Reading the interface between a nanobody and the Obg OCT domain

A tryptophan near the end of the chain is the landmark of this site on the OCT domain of the GTPase Obg from Corynebacterium melassecola. It sits on a strand where aromatic side chains alternate with polar ones. The binder was a 122-residue nanobody. All structures and binding outcomes here were predicted by computer, and none was measured in the lab.

Target sequence: VVHRTKGQFQIKPDPEVQGGFIITGEKPERWILQTDFENDEAVGYLADRLSKLGIEDGLRKAGAHVGANVTIGGISFEWEP

Starting nanobody: QVQLVESGGGLVQPGGSLRLSCAASGFSIEKYFMTWVRQAPGKGPEWIADIYPSGSIDRDDSTKGRFTISRDNAKNTLYLQMTSLKPEDTALYYCTAKEKLSPDSSLVLEYRGPGTQVTVSS

The predicted pose of the binder on its target:
């Protein structure tokens, strides 16, 4: 388990998806919940906030493979560094 | 809620045809990179065809033009037309939708349906 860069999120292996990760934390989960994924501007804002929080750096440090599934707040992403 | 639901699979004899549908809700497929993928038991996933937001299409040469991807943006539905079916086409067929979260992001938003089974047998 790769644990938080700033105490604001946690990255754990996904027990249901081999090679996948689950990200938890009050901020990233709330940001996902608040985002209207049909709104391009809102999605761009989400991306910026997740990057600034250190989630992408955390996934690199956790050794996420290209194509790895990443789940945040119930929404699935694919890791494409 | 975001969802992809495939339909149109079933049992078909060799030489037959099927049209698979992938109905999307909660997002507009027009803005997404859409893909058909199949997976037979004991094998890894096998890419079939893509359609880009622009409408451009890529497809796997191994199907030799037997499978055609298309979409109807007004119905928010992706299609796979399959013809001249063979026993080796037996697999679970599913669709995916992908979009980069931003141009600079390493995270790609991904939706995947549960799939529809296609079985080609006498």
């Amino acid at each position: 388990v790769v644990h938080r860069t700033k105490g604001q999120f946690q990255i754990k292996p996904d027990p249901e998806v081999q090679g996948g990760f689950i990200i938890t934390g009050e901020k990233p989960e709330r940001w996902i919940l608040q985002t209207d994924f049909e709104n391009d501007e809102a999605v761009g804002y989400l991306a910026d906030r997740l990057s600034k929080l250190g989630i992408e750096d955390g996934l690199r440090k956790a050794g996420a493979h290209v194509g790895a599934n990443v789940t945040i707040g119930g929404i699935s992403f694919e890791w494409e560094p | 809620q975001v969802q992809l639901v495939e339909s149109g699979g079933g049992l078909v004899q060799p030489g037959g045809s099927l049209r698979l549908s992938c109905a999307a809700s909660g997002f507009s497929i027009e803005k997404y990179f859409m893909t058909w993928v199949r997976q037979a038991p004991g094998k890894g996933p096998e890419w079939i065809a893509d359609i880009y937001p622009s409408g451009s299409i890529d497809r796997d040469d191994s199907t030799k033009g037997r499978f055609t991807i298309s979409r109807d943006n007004a119905k928010n539905t992706l299609y796979l037309q399959m013809t001249s079916l063979k026993p080796e086409d037996t697999a679970l067929y599913y669709c995916t939708a992908k979009e980069k979260l931003s141009p600079d992001s390493s995270l790609v938003l991904e939706y995947r349906g549960p799939g529809t089974q296609v079985t080609v047998s006498s």

Numbering runs sequentially along each chain and follows no antibody scheme. In the starting model, the nanobody's CDR3 loop paired its backbone with the target's Ser76, Glu78 and Glu80 and gathered leucines around the target's Phe77, while CDR1 reached the target's Glu38 and Asp40. Each candidate was made from the current lead, initially this design, and compared with it.

The first candidate was L107F, at a CDR3 leucine that rested against the target's Val70, Phe77 and Trp79. With L107F, the modelled complex seemed more loosely bound. No reliable binding arrangement emerged, so there were no new contacts to inspect. Phenylalanine is hydrophobic too, but its rigid ring may have fitted poorly beside the target's own rings. Leucine stayed.

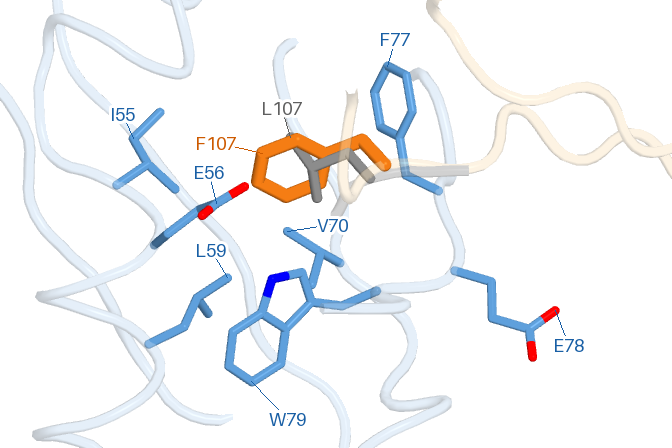
L107F, with the old side chain in gray, the new one in orange and target residues, including Val70, Phe77 and Trp79, in blue. Dashes in these pictures mark polar contacts in a single prediction; a bond that most other predictions lack is treated as absent in the text.

S106R changed the serine next door, which touched the target's Trp79 and hydrogen-bonded through its backbone to Glu56 and Glu80. Binding-wise, the S106R variant was predicted to be impaired, and it was set aside. Its position on the target was uncertain. Arginine looks attractive near glutamates, but this closely held stretch of loop may only have had room for something small.

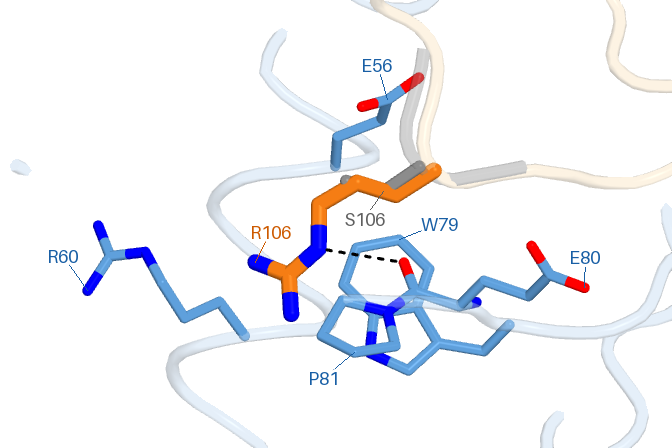
S106R beside the target's Glu56, Arg60, Trp79 and Glu80.

L109W replaced the CDR3 leucine lying against the target's Phe37 and Phe77. The prediction flagged a possible affinity loss for L109W, so the current lead stood. The nanobody could not be placed with confidence, perhaps because tryptophan was too bulky for the space by those phenylalanines.

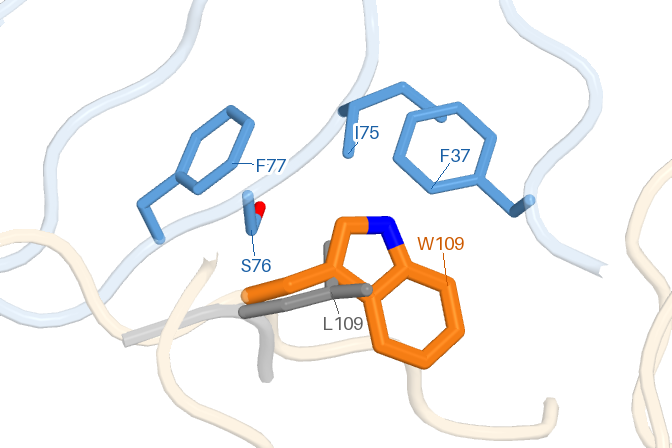
L109W with the target's Phe37, Ile75, Ser76 and Phe77.

Next came E110V. The binder's Glu110 shared a backbone hydrogen bond with the target's Ser76, and its side chain lay close to the target's Glu78. With E110V, the modelled complex seemed more tightly bound, and this candidate became the current lead. Valine kept the backbone bond and settled against Glu78. The likely benefit was relief of repulsion between negative charges, possibly helped by the preference of beta-branched residues for an extended backbone.

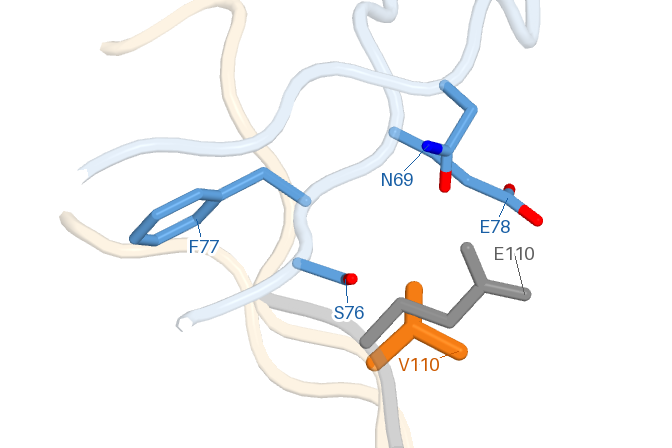
E110V alongside the target's Ser76, Phe77 and Glu78.

L101Y altered the CDR3 leucine that contacted Val43 and Ala47 on a target helix and Phe77 on the strand. Binding-wise, the L101Y variant was predicted to be severely impaired, and it was dropped. The model gave no trustworthy placement. Tyrosine probably crowded the helix while bringing a hydroxyl into nonpolar surroundings.

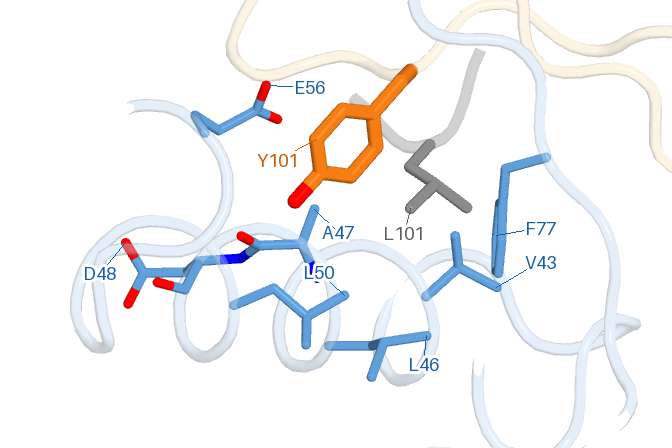
L101Y laid onto the earlier design's pose, near the target's Val43, Leu46, Ala47 and Phe77.

L101F put phenylalanine in place of that same leucine, facing the target's Val43, Ala47 and Phe77. The computed result pointed to a possible affinity loss, and leucine was retained. Again the bound arrangement was unclear. The setback was smaller than with tyrosine, suggesting that the ring was a problem in itself and the hydroxyl an added cost.

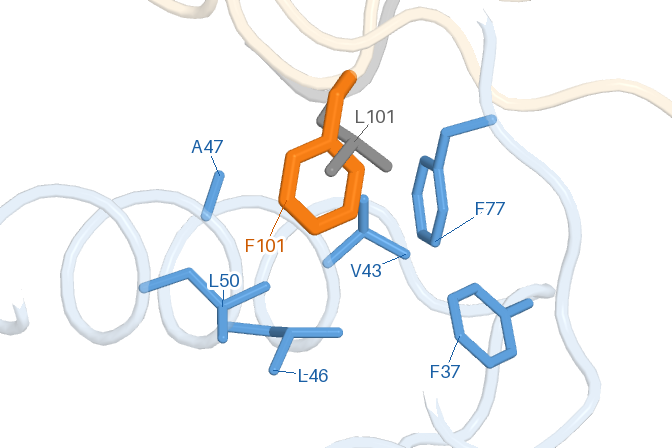
L101F among the target's Phe37, Val43, Ala47 and Phe77.

L107D placed aspartate where the binder's leucine met the target's Val70, Phe77 and Trp79. With L107D, the predicted complex seemed far more loosely bound, and the mutation went no further. There was no dependable structure to read, but burying a charge means stripping away its water, a cost that this greasy patch was unlikely to repay.

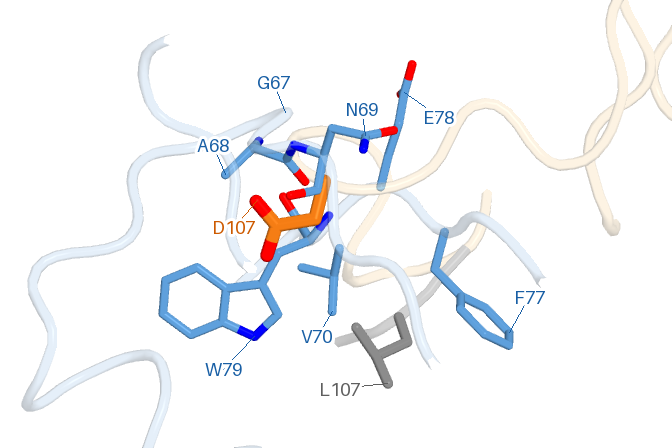
L107D superimposed on the earlier design's pose, with the target's Val70, Phe77 and Trp79.

V110T exchanged the binder valine that bonded to the backbone of the target's Ser76 and leaned on Glu78. Binding-wise, the V110T variant was essentially unchanged in the prediction, so valine stayed. Threonine kept those contacts, added a side-chain hydrogen bond to the Ser76 backbone and touched the target's Phe77. The two residues are similarly shaped and uncharged, which may have mattered more than the extra contacts.

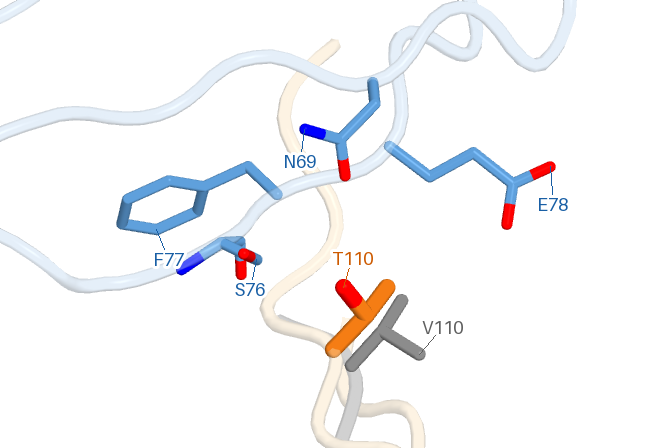
V110T next to the target's Ser76, Phe77 and Glu78.

L107T+L109I changed two CDR3 leucines at once, the first touching the target's Val70, Phe77 and Trp79, the second its Phe37 and Phe77. The prediction flagged a possible large affinity loss, and neither mutation was kept. The model found no convincing way to seat this candidate. Threonine offers less nonpolar surface and isoleucine branches closer to the backbone, so either could have spoiled the fit, and their effects could not be separated.

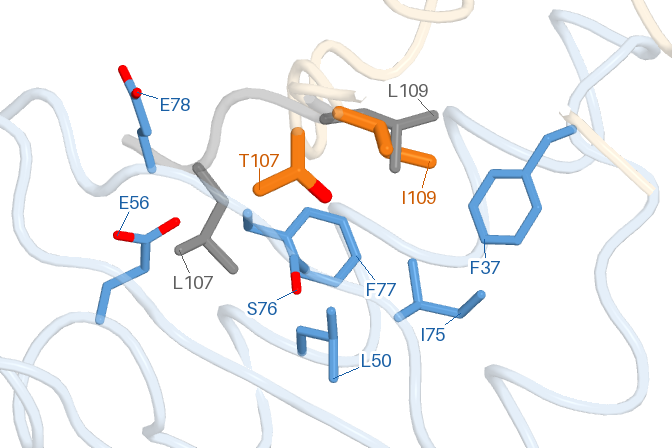
L107T+L109I laid onto the earlier design's pose, with the target's Phe37, Leu50, Ile75 and Phe77.

L101M returned to the binder leucine beside the target's Val43, Ala47 and Phe77. With L101M, the modelled complex seemed about as tightly bound, and the current lead held. Methionine preserved those contacts and also reached the target's Leu46. Its flexible chain could presumably adapt to a space that suited neither aromatic ring.

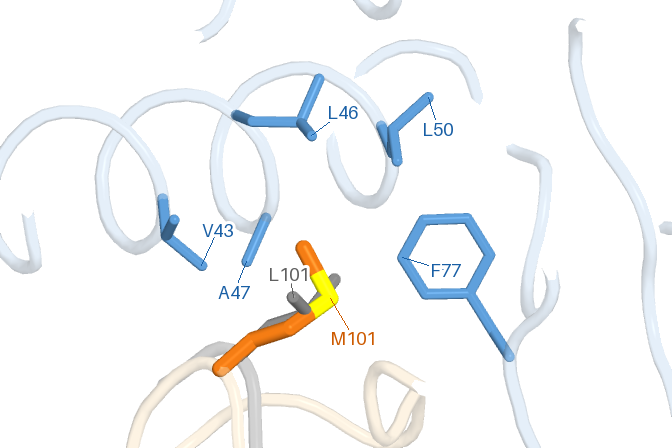
L101M among the target's Val43, Leu46, Ala47 and Phe77.

Y111D replaced a tyrosine at the end of CDR3 that only grazed the target's Phe37. Binding-wise, the Y111D variant was predicted to be badly impaired, so tyrosine remained. No clear binding mode emerged, and so slight a contact does not explain so large a loss. The tyrosine may have supported the loop's shape, or the new negative charge may have been unwelcome near an acidic surface.

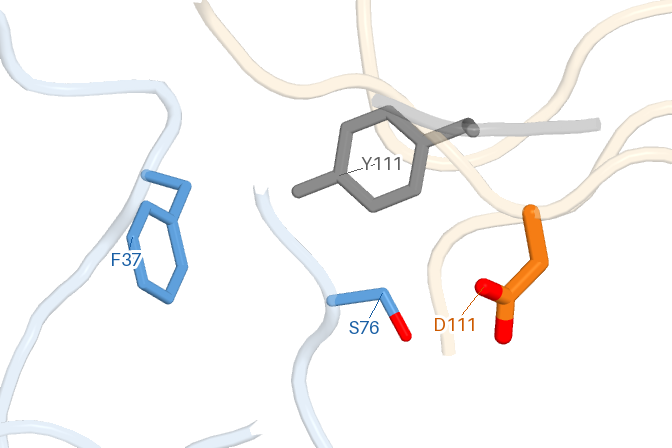
Y111D overlaid on the earlier design's pose, near the target's Phe37 and Ser76.

L107N swapped the binder leucine at the target's Val70, Phe77 and Trp79 for similarly sized asparagine. The computed result warned of a possible large drop in affinity, and the candidate was discarded. Its placement was unresolved. Since neutral asparagine suffered much as aspartate had, lost hydrophobic contact was a likelier common cause than charge alone.

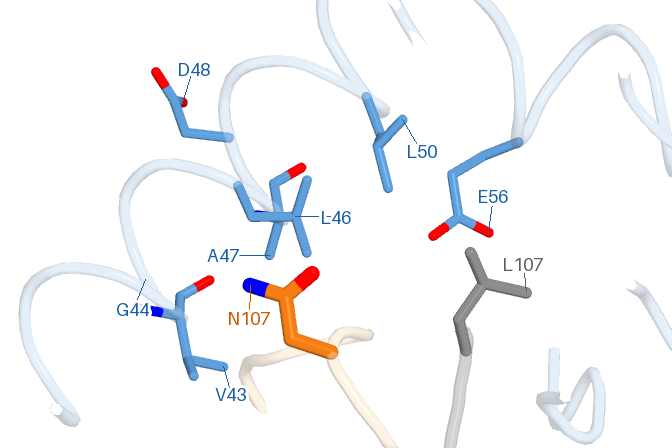
L107N laid onto the earlier design's pose, with the target's Val43, Ala47, Leu50 and Glu56.

E99K reversed the charge of a CDR3 glutamate that sat near the target's Asp40. With E99K, the predicted complex seemed far more tightly bound, and the mutation joined E110V in the current lead. Lysine hydrogen-bonded to the backbone of the target's Phe37. Contacts in CDR1 shifted too: the binder's Tyr32 now touched and hydrogen-bonded to the target's Glu38, while the binder's Phe27 and Ser28 lost their backbone bonds to it. Replacing repulsion with a complementary charge probably drove the gain.

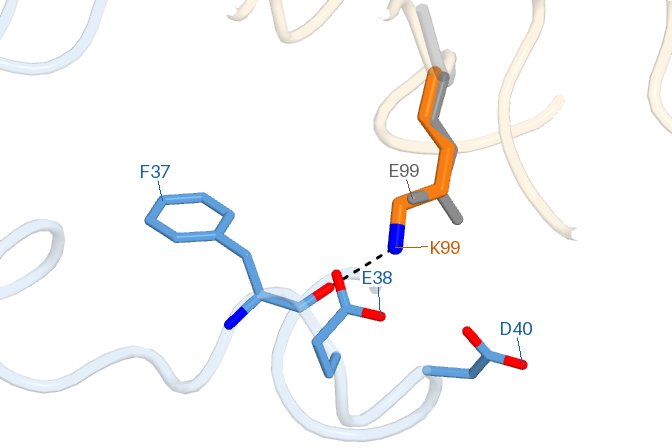
E99K beside the target's Phe37, Glu38 and Asp40.

L109F introduced phenylalanine where the binder's leucine met the target's Phe37 and Phe77. Binding-wise, the L109F variant was computed to be heavily impaired, and it was not carried forward. The ring kept both partners and added the target's Ile75. However, the binder's Lys99 lost its bond to Phe37, and its Tyr32 no longer nestled against the target's Glu38. Extra bulk may have nudged the neighboring interface out of place, which would also fit the tryptophan result.

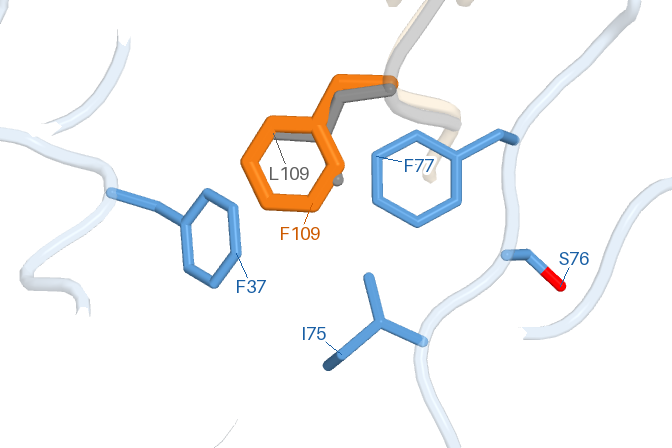
L109F with the target's Phe37, Ile75 and Phe77.

F33V+K100R combined mutations in CDR1 and CDR3, at residues that had no consistent contact with the target. The prediction flagged a possible affinity gain, and both entered the current lead. The binder's Val33 still made no lasting contact, while its Arg100 hydrogen-bonded to the backbone of the target's Glu80. Arginine's longer reach may have helped, but valine could have acted indirectly on loop shape, and neither was tested alone.

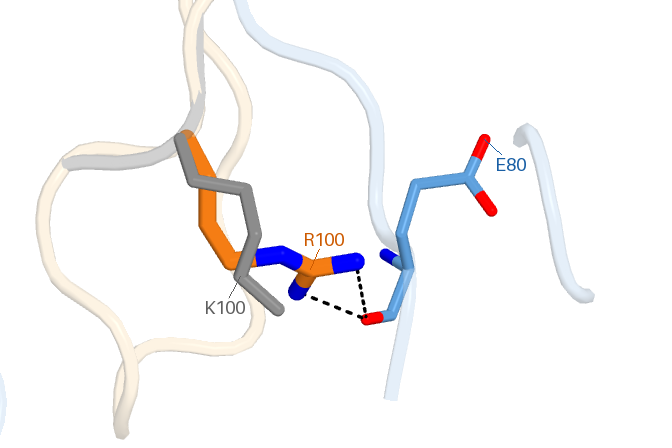
K100R with the target's Glu80.

V108T changed a CDR3 valine that paired its backbone with the target's Glu78 and lay against Glu80. With V108T, the modelled complex seemed about as tightly bound, so valine was kept. Threonine retained the pairing and hydrogen-bonded to Glu80, which also gained a salt bridge from the binder's Arg100. These polar contacts may have done little more than replace interactions with water.

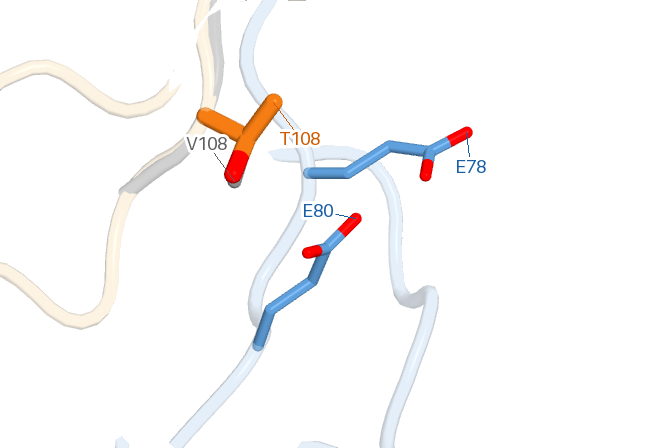
V108T alongside the target's Glu78 and Glu80.

The best design overall carried F33V+E99K+K100R+E110V and was predicted to bind far better than the start. Its interface was modelled with confidence, and in it the binder's Lys99 also formed a salt bridge with the target's Asp40.

Final nanobody: QVQLVESGGGLVQPGGSLRLSCAASGFSIEKYVMTWVRQAPGKGPEWIADIYPSGSIDRDDSTKGRFTISRDNAKNTLYLQMTSLKPEDTALYYCTAKKRLSPDSSLVLVYRGPGTQVTVSS

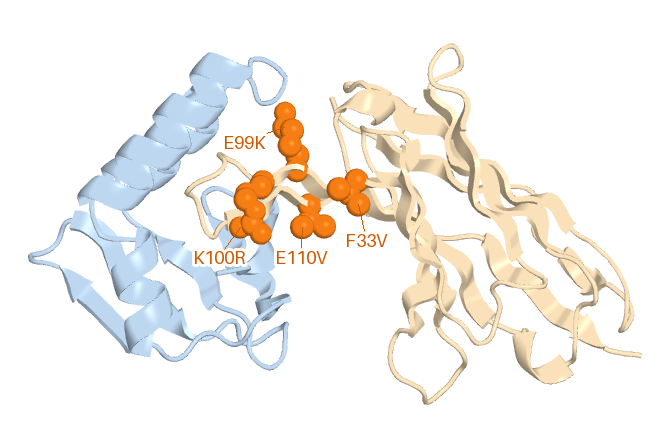
The whole final complex, with the target in pale blue, the binder in pale orange and side chains that differ from the start as orange spheres.

Against this target, the predictions favor a CDR3 that pairs with the target's backbone through binder positions 106, 108 and 110 and surrounds the target's Phe77 with medium-sized aliphatic side chains at 101, 107 and 109. Leucine suited all three, and methionine served about as well at 101. Aromatic rings were disfavored at each, as were polar residues at 107. The binder's Ser106 and Tyr111 also look worth keeping, though each faced only one substitute.

Around that hydrophobic center, the predictions favor respecting the target's acidic rim. For the binder, that means lysine at 99, an uncharged valine or threonine at 110, and arginine at 100 together with valine at 33. They argue against acidic side chains at 99, 107, 110 and 111, and against judging a mutation by added contacts alone, since new hydrogen bonds at 108 and 110 left predicted binding about where it was.